Side-chain replacements in a nanobody against a Herbaspirillum C40 peptidase

A phenylalanine in a loop, flanked by basic residues, marked the site on this target, a C40 family peptidase from Herbaspirillum. The binder was a nanobody, numbered here sequentially along its chain rather than by an antibody scheme. All structures and effects on binding were computed, and none was tested by experiment.

Target sequence: MPSFLRPWLLPILCLVNAAAGAGEIPASSARFAAHALSSLSSGIRYKFGGTDPDSGLDCSAFIALLYKDAGGGDLPRTAREISTVGVRVAAGAMQPGDLVFFRDGQRGIAHVGIYVGGENFVHASRKHGVIYQSRLSEPYWKSRFKGARRLPQSTPIFSHHREAQ

Starting nanobody: EVQLQESGGGLVQAGGSLRLSCAASGRTSSINAMGWFRQAPGKEREFVAEIWMNDGSTYYADSVKGRFTISRDNAKNTVYLQMNSLKPEDTAVYYCAAVDFSAANGKYWGQGTQVTVSS

Backbone model:
């Protein structure tokens, strides 16, 4: 079953249905984080350059798939491009559903995952070959961390949303 | 586990400058980022600036870019906020914050320091 949305539908629906400031309740940060957690059991493999969940996904394709399944619009293809979408989130303001970005030496941002609370994020892991939960406190990830972004909750990013620059 | 002590607040005329300091003590080697937030009366606490310990990267709220500079002295476990060209709307309690992702409740706050900018 290529769809990984089904396992999470029931337990998550009650989290935030009357969020202040917006009428776009279905596309909440909690829904996005729950999609990420549900995907840990999906069987999706890591594949460099992959865009098809049946044959494997890379880090940015995984994020784009989850965002689309959560009711979002299309995201750019690469982690670097995605790192310019939405609004920047200070370390002290991170919440589940925020994207977390990591550098690869001097090549800049090369990896992206979804923060799920505590020290944890979910990503398509090249090292583990699957969708995997890693820790921000692990030395490898801590040393490479380059920031966080919050995607729009219910409005397609590329059509109407004007973020402060 | 981590304690933060701010200093350097006070009263200053518009156009003036202040330098805030935040000294960290306790389990400081695990801190991922330090920064400043502020809260004006009747408003929500808002982000001002942060610096990341892994590479020294800095980030600023749009309202303070070009006027405020965050920096660190790793030998003293201290971060600074140099505030130039101050405006009355910068009047707030300024809070130092630190984030340690390896701790279960790894968000730490200082007690705050008042900055008052008279017009």
């Amino acid at each position: 079953m290529p769809s990984f949305l089904r396992p999470w539908l029931l337990p998550i629906l009650c989290l935030v249905n009357a969020a202040a400031g917006a009428g776009e309740i279905p596309a909440s940060s909690a829904r996005f984080a729950a999609h990420a957690l549900s995907s840990l059991s999906s069987g999706i493999r890591y594949k460099f350059g992959g865009t098809d969940p049946d044959s494997g996904l890379d880090c940015s394709a995984f994020i784009a798939l989850l965002y689309k399944d959560a009711g979002g619009g299309d995201l750019p293809r690469t982690a670097r491009e995605i790192s310019t979408v939405g609004v920047r989130v200070a370390a002290g303001a991170m919440q589940p559903g925020d994207l977390v970005f990591f550098r690869d030496g001097q090549r800049g941002i090369a990896h992206v995952g979804i923060y799920v609370g505590g020290e944890n994020f979910v990503h398509a892991s090249r090292k583990h070959g699957v969708i995997y939960q890693s820790r921000l406190s692990e030395p490898y990830w801590k040393s490479r961390f380059k920031g966080a972004r919050r995607l729009p909750q219910s409005t397609p990013i590329f059509s109407h949303h004007r973020e402060a620059q | 586990e981590v304690q933060l002590q701010e200093s350097g607040g006070g009263l200053v005329q518009a156009g003036g400058s202040l330098r805030l300091s935040c000294a960290a003590s306790g389990r400081t080697s695990s801190i991922n980022a330090m920064g400043w937030f502020r809260q004006a009366p009747g408003k929500e606490r808002e982000f001002v600036a942060e610096i990341w310990m892994n590479d020294g990267s800095t980030y600023y709220a749009d309202s303070v870019k070009g006027r405020f500079t965050i920096s660190r002295d790793n030998a003293k476990n201290t971060v600074y906020l140099q505030m130039n060209s101050l405006k009355p709307e910068d009047t707030a309690v300024y809070y130092c914050a630190a984030v340690d992702f390896s701790a279960a409740n790894g968000k730490y706050w200082g007690q705050g320091t008042q900055v008052t900018v008279s017009s």

In the starting model, the nanobody's CDR2 loop met that phenylalanine, F145, and formed salt bridges with the target's R88, R103 and K146. CDR3 reached the target's A91, G92, M94 and L136. Each trial made one replacement in the baseline, the best design up to that point.

The first trial, S29Q, changed a CDR1 serine that only grazed the target's K142. The variant's predicted binding paralleled the baseline's, so the serine stayed. Glutamine made the same marginal contact, suggesting that a longer polar side chain found little to hold there.

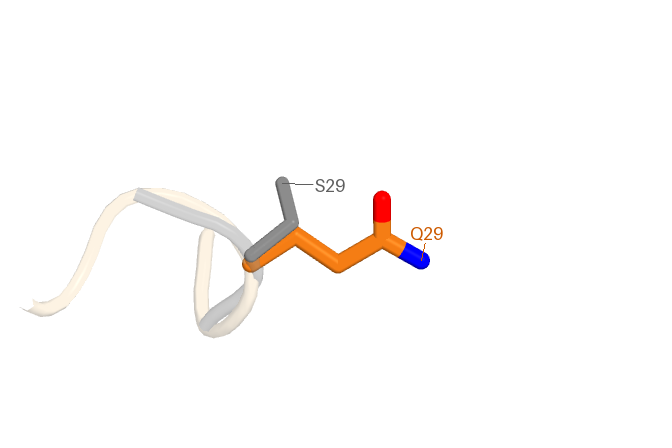
S29Q, with no target residue near enough to draw; close-ups show the old side chain in gray, the new one in orange and target residues in blue. Throughout, dashed lines are the polar contacts of just the one model drawn; only those that persist from model to model count as bonds in the text.

Next came S30R, at the neighboring CDR1 serine, which also just brushed the target's K142. Predicted binding after S30R was about the same, and the baseline stood. The arginine remained at the fringe of K142, probably too loosely engaged for its positive charge to matter.

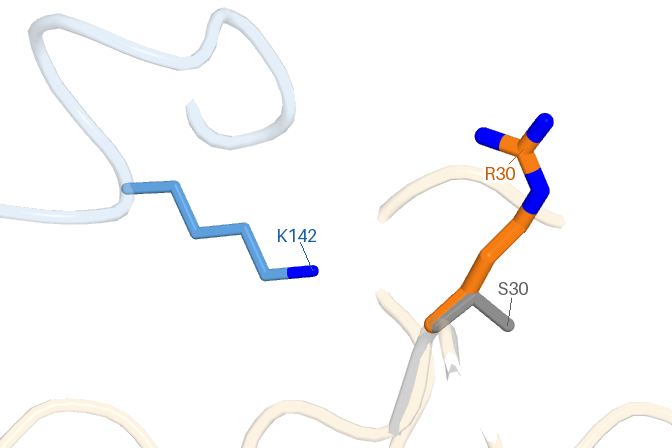
S30R beside the target's K142, with the old binder laid onto the new pose.

W52M replaced a CDR2 tryptophan that rested against the target's A91 and F145. The variant was predicted to bind more tightly and became the baseline. Methionine kept the contact with F145 and gave up the one with A91. A lost contact does not itself explain a gain, but a slim, flexible hydrophobic chain may have fitted beside the phenyl ring more easily than the rigid indole.

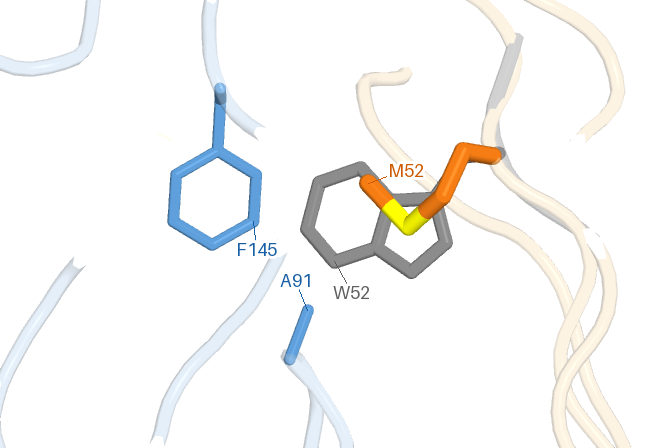
W52M with the target's A91 and F145.

E50I changed a CDR2 glutamate that formed a salt bridge with the target's R88, lay against A90 and A91, and hydrogen-bonded to the A91 backbone. The prediction was a large loss in affinity, and the glutamate was retained. No reliable bound arrangement emerged for the variant. Isoleucine can supply neither a charge nor a side-chain hydrogen bond, so the likely cost was leaving the target's polar groups without a partner.

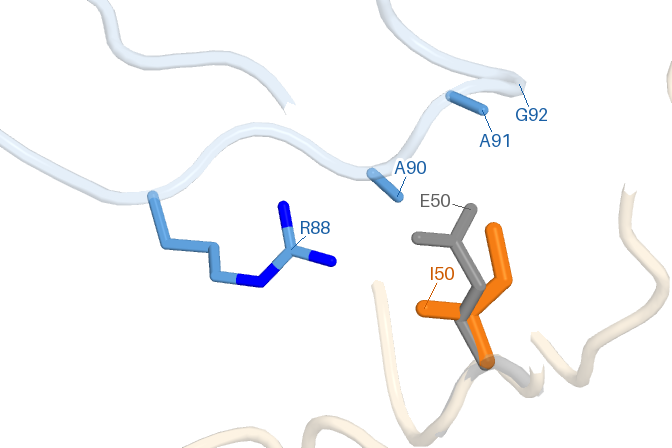
E50I, laid onto the earlier design's pose, with the target's R88, A90, A91 and G92.

In CDR3, V99I lengthened a valine that touched the target's A91. This variant was predicted to outperform the baseline and was carried forward alongside M52. Isoleucine reached G92 as well as A91. Elsewhere, the nanobody's F37 gained contact with G92 and its Y59 with A90, while its S57 lost a hydrogen bond to K146. Alanine and glycine leave room for a close approach, and the extra carbon plausibly filled space over them.

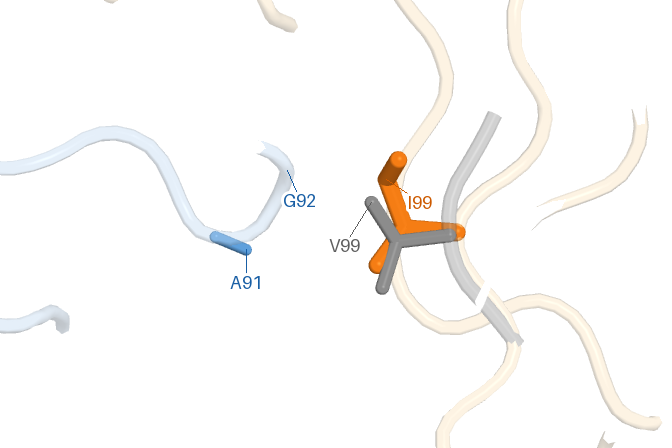
V99I with the target's A91 and G92.

I99S then put serine in place of that isoleucine, which covered the target's A91 and G92. Binding was predicted to be much weaker, so I99 remained. The complex could not be modeled with confidence. The order of isoleucine, then valine, then serine suggested that this position needed enough nonpolar bulk to cover the target loop.

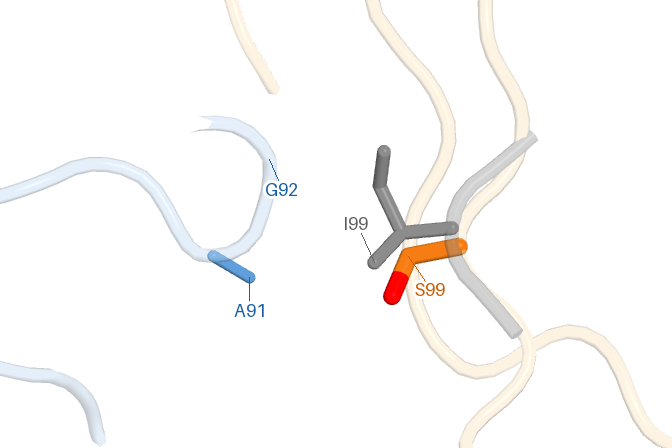
I99S, laid onto the earlier design's pose, with the target's A91 and G92.

M52I exchanged the CDR2 methionine lying against the target's F145. The variant was predicted to bind more loosely and was set aside. Isoleucine scarcely reached the ring. The nanobody's N54 and S57 gained hydrogen bonds to R103 and K146, respectively, but its F101 lost contact with E119. Since methionine ranked above both tryptophan and isoleucine, flexible reach seemed to matter more than hydrophobicity alone.

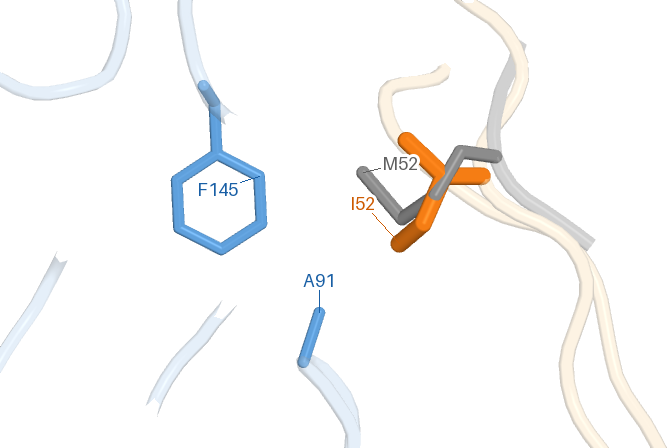
M52I with the target's A91 and F145.

S29D returned to the CDR1 serine, whose backbone now hydrogen-bonded to the target's K142. Predicted affinity was level with the baseline, which was left unchanged. Aspartate kept the bond but formed no salt bridge with the lysine. A contact made through the main chain would explain why serine, glutamine and aspartate all served about equally.

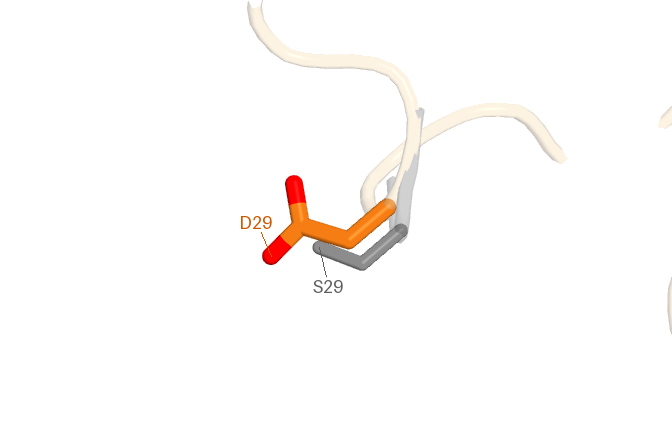
S29D, with no target residue close enough to be drawn.

A33L enlarged a CDR1 alanine that lightly touched the target's A91. The variant's predicted binding fell far short of the baseline's, and the alanine was kept. Its placement on the target was too uncertain to read contacts from. Leucine may have crowded A91 or the nanobody's own loops, as a light contact need not mean there is spare room.

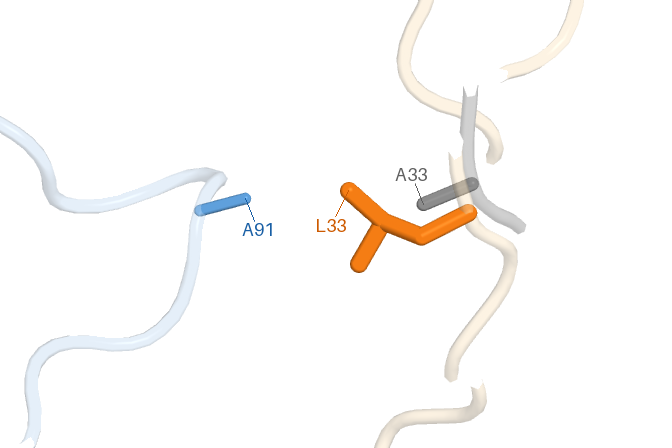
A33L with the target's A91.

N32K changed the adjacent CDR1 asparagine, which leaned on the target's K142. Predicted binding after N32K was far weaker, and the replacement was dropped. No trustworthy model of the complex resulted. A positive charge placed next to K142 could have been repelled, an inference from chemistry alone.

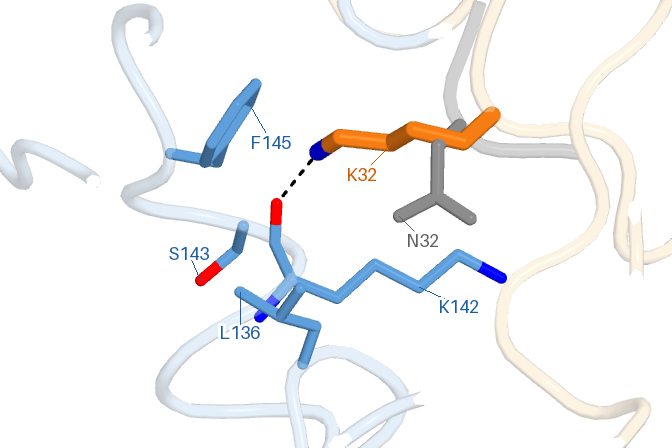
N32K with the target's L136, K142, S143 and F145.

N32Q started from the same asparagine and its contact with the target's K142. The variant was predicted to be a tighter binder, and Q32 joined M52 and I99 in the baseline. Glutamine still lay against K142, but also hydrogen-bonded to its backbone and reached F145. The nanobody's N54 gained a bond to the S143 backbone, while its K107 lost some close contact with G92. One more methylene apparently brought the amide within bonding range without adding lysine's charge.

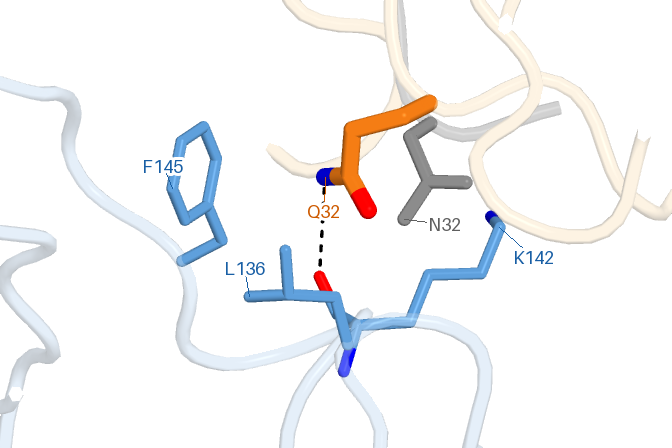
N32Q with the target's L136, K142 and F145.

F101V shrank a CDR3 phenylalanine that spanned the target's M94, E119 and L136. A steep drop in affinity was predicted, so F101 stayed. The variant had no dependable modeled position on the target. Valine is also hydrophobic, but it was probably too short to cover the patch that the ring had bridged.

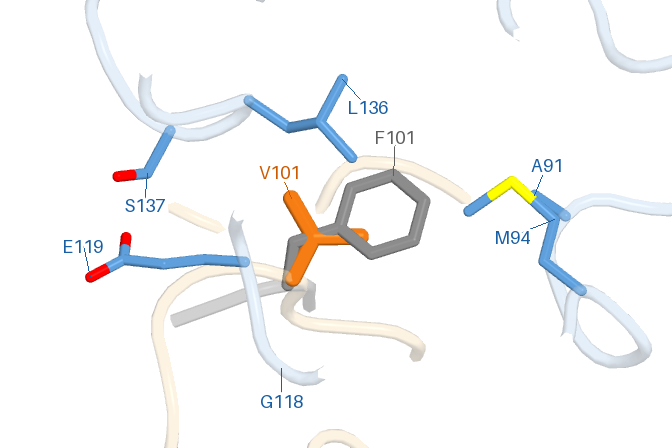
F101V with nearby target residues, including M94, E119 and L136.

N54R replaced a CDR2 asparagine that touched the target's S143 and hydrogen-bonded to the backbone of K142, S143 and F145. The variant was predicted to underperform the baseline and was not adopted. Arginine still touched S143, but lost those bonds and brought its charge close to the target's R103. The nanobody's D55 also lost its salt bridge with R103, and its I31 and Q32 lost contacts with K142. New contacts from the nanobody's S30, Y59 and K107 apparently did not offset the repulsion and missing bonds.

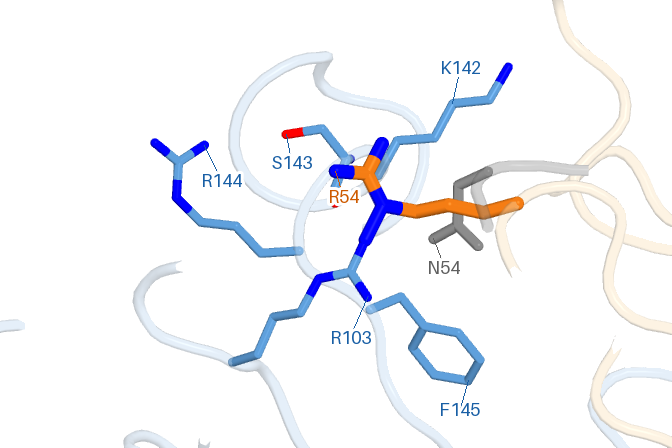
N54R with the target's R103, K142, S143, R144 and F145.

K107G removed a CDR3 lysine side chain that hydrogen-bonded to the backbone of the target's G92. Binding was computed to be weaker, and the lysine was retained. Glycine made no lasting contact, and the nanobody shifted on the target. The lysine may have helped hold the orientation, although glycine could also have loosened the loop.

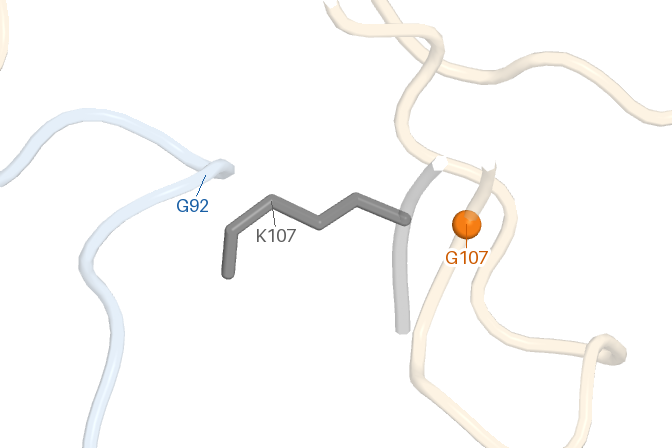
K107G with the target's G92.

Q32A trimmed the CDR1 glutamine that touched the target's K142 and F145 and bonded to the K142 backbone. The prediction was for looser binding, so Q32 remained. Alanine kept only the touch against K142, and the nanobody's I31 lost its backbone hydrogen bond to that residue. The nanobody's F101 picked up S137 and F145, seemingly without compensating. This supported the view that position 32 benefited from a long, uncharged side chain able to hydrogen-bond.

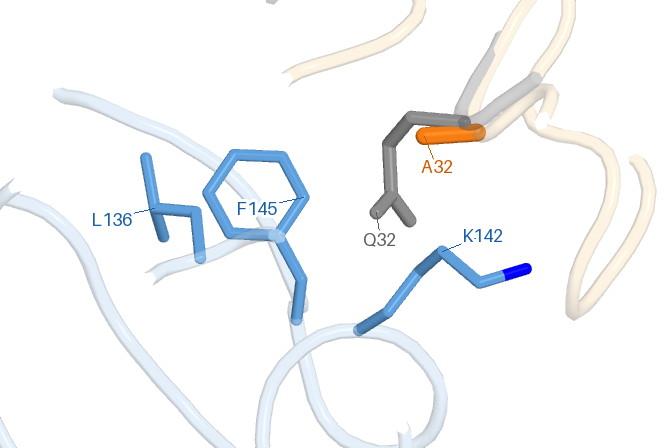
Q32A with the target's L136, K142 and F145.

A104P changed a CDR3 alanine that had no consistent contact with the target. The variant showed a loss in predicted affinity, and the baseline held. Proline made no steady contact either, yet the nanobody's N54 and Y59 lost hydrogen bonds to the backbone of S143 and R88, respectively. Local contacts did not explain this; proline may have acted indirectly by constraining CDR3.

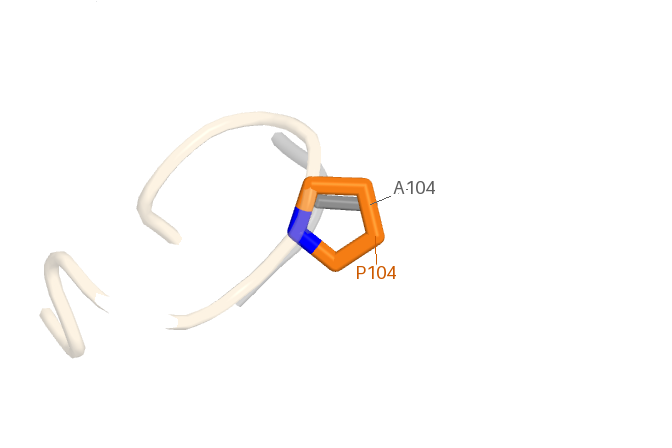
A104P, with no target residue near enough to be shown.

The best design overall combined W52M, V99I and N32Q. It was predicted to bind far better than the starting nanobody, and its interface was modeled with confidence.

Final nanobody: EVQLQESGGGLVQAGGSLRLSCAASGRTSSIQAMGWFRQAPGKEREFVAEIMMNDGSTYYADSVKGRFTISRDNAKNTVYLQMNSLKPEDTAVYYCAAIDFSAANGKYWGQGTQVTVSS

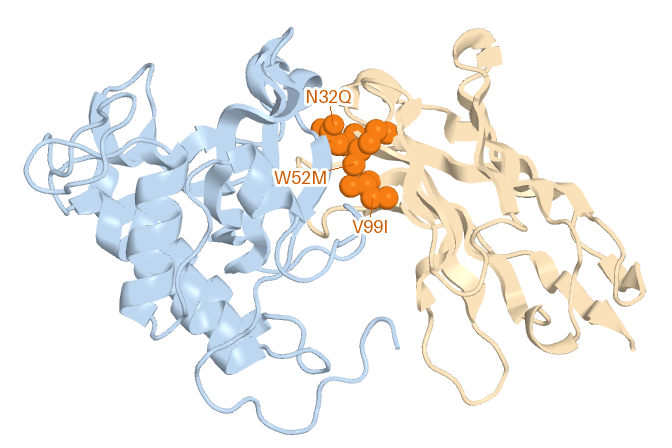
The whole final complex, with the target in pale blue, the nanobody in pale orange and the side chains that differ from the start as orange spheres.

Around the target's K142 to F145, the predictions favored neutral amides that bond to backbone, glutamine at nanobody position 32 and asparagine at 54, with a flexible methionine at 52 against F145. The nanobody's D55 paired with the target's R103 and K146, though it was never varied.

Along the target's A90 to G92, they favored isoleucine at nanobody position 99, a small residue at 33, and hydrogen bonds to the target backbone from E50 and K107. In the final model E50 bonded to A91 and G92 without its earlier salt bridge to R88, so its value may have lain more in hydrogen bonding than in that pairing. The nanobody's F37, F47 and Y59 added aromatic contacts along this stretch, and the patch at the target's M94, E119 and L136 favored the large ring of F101.

The predictions argued against positive charges at nanobody positions 32 and 54, shrinking 99, 101 or 107, a branched hydrophobic residue at 33, 50 or 52, and proline at 104. Positions 29 and 30 tolerated the replacements tried. What the models favored was a close fit to the target's loops, with side chains just long enough to cover their nonpolar surfaces and bond to their exposed backbone.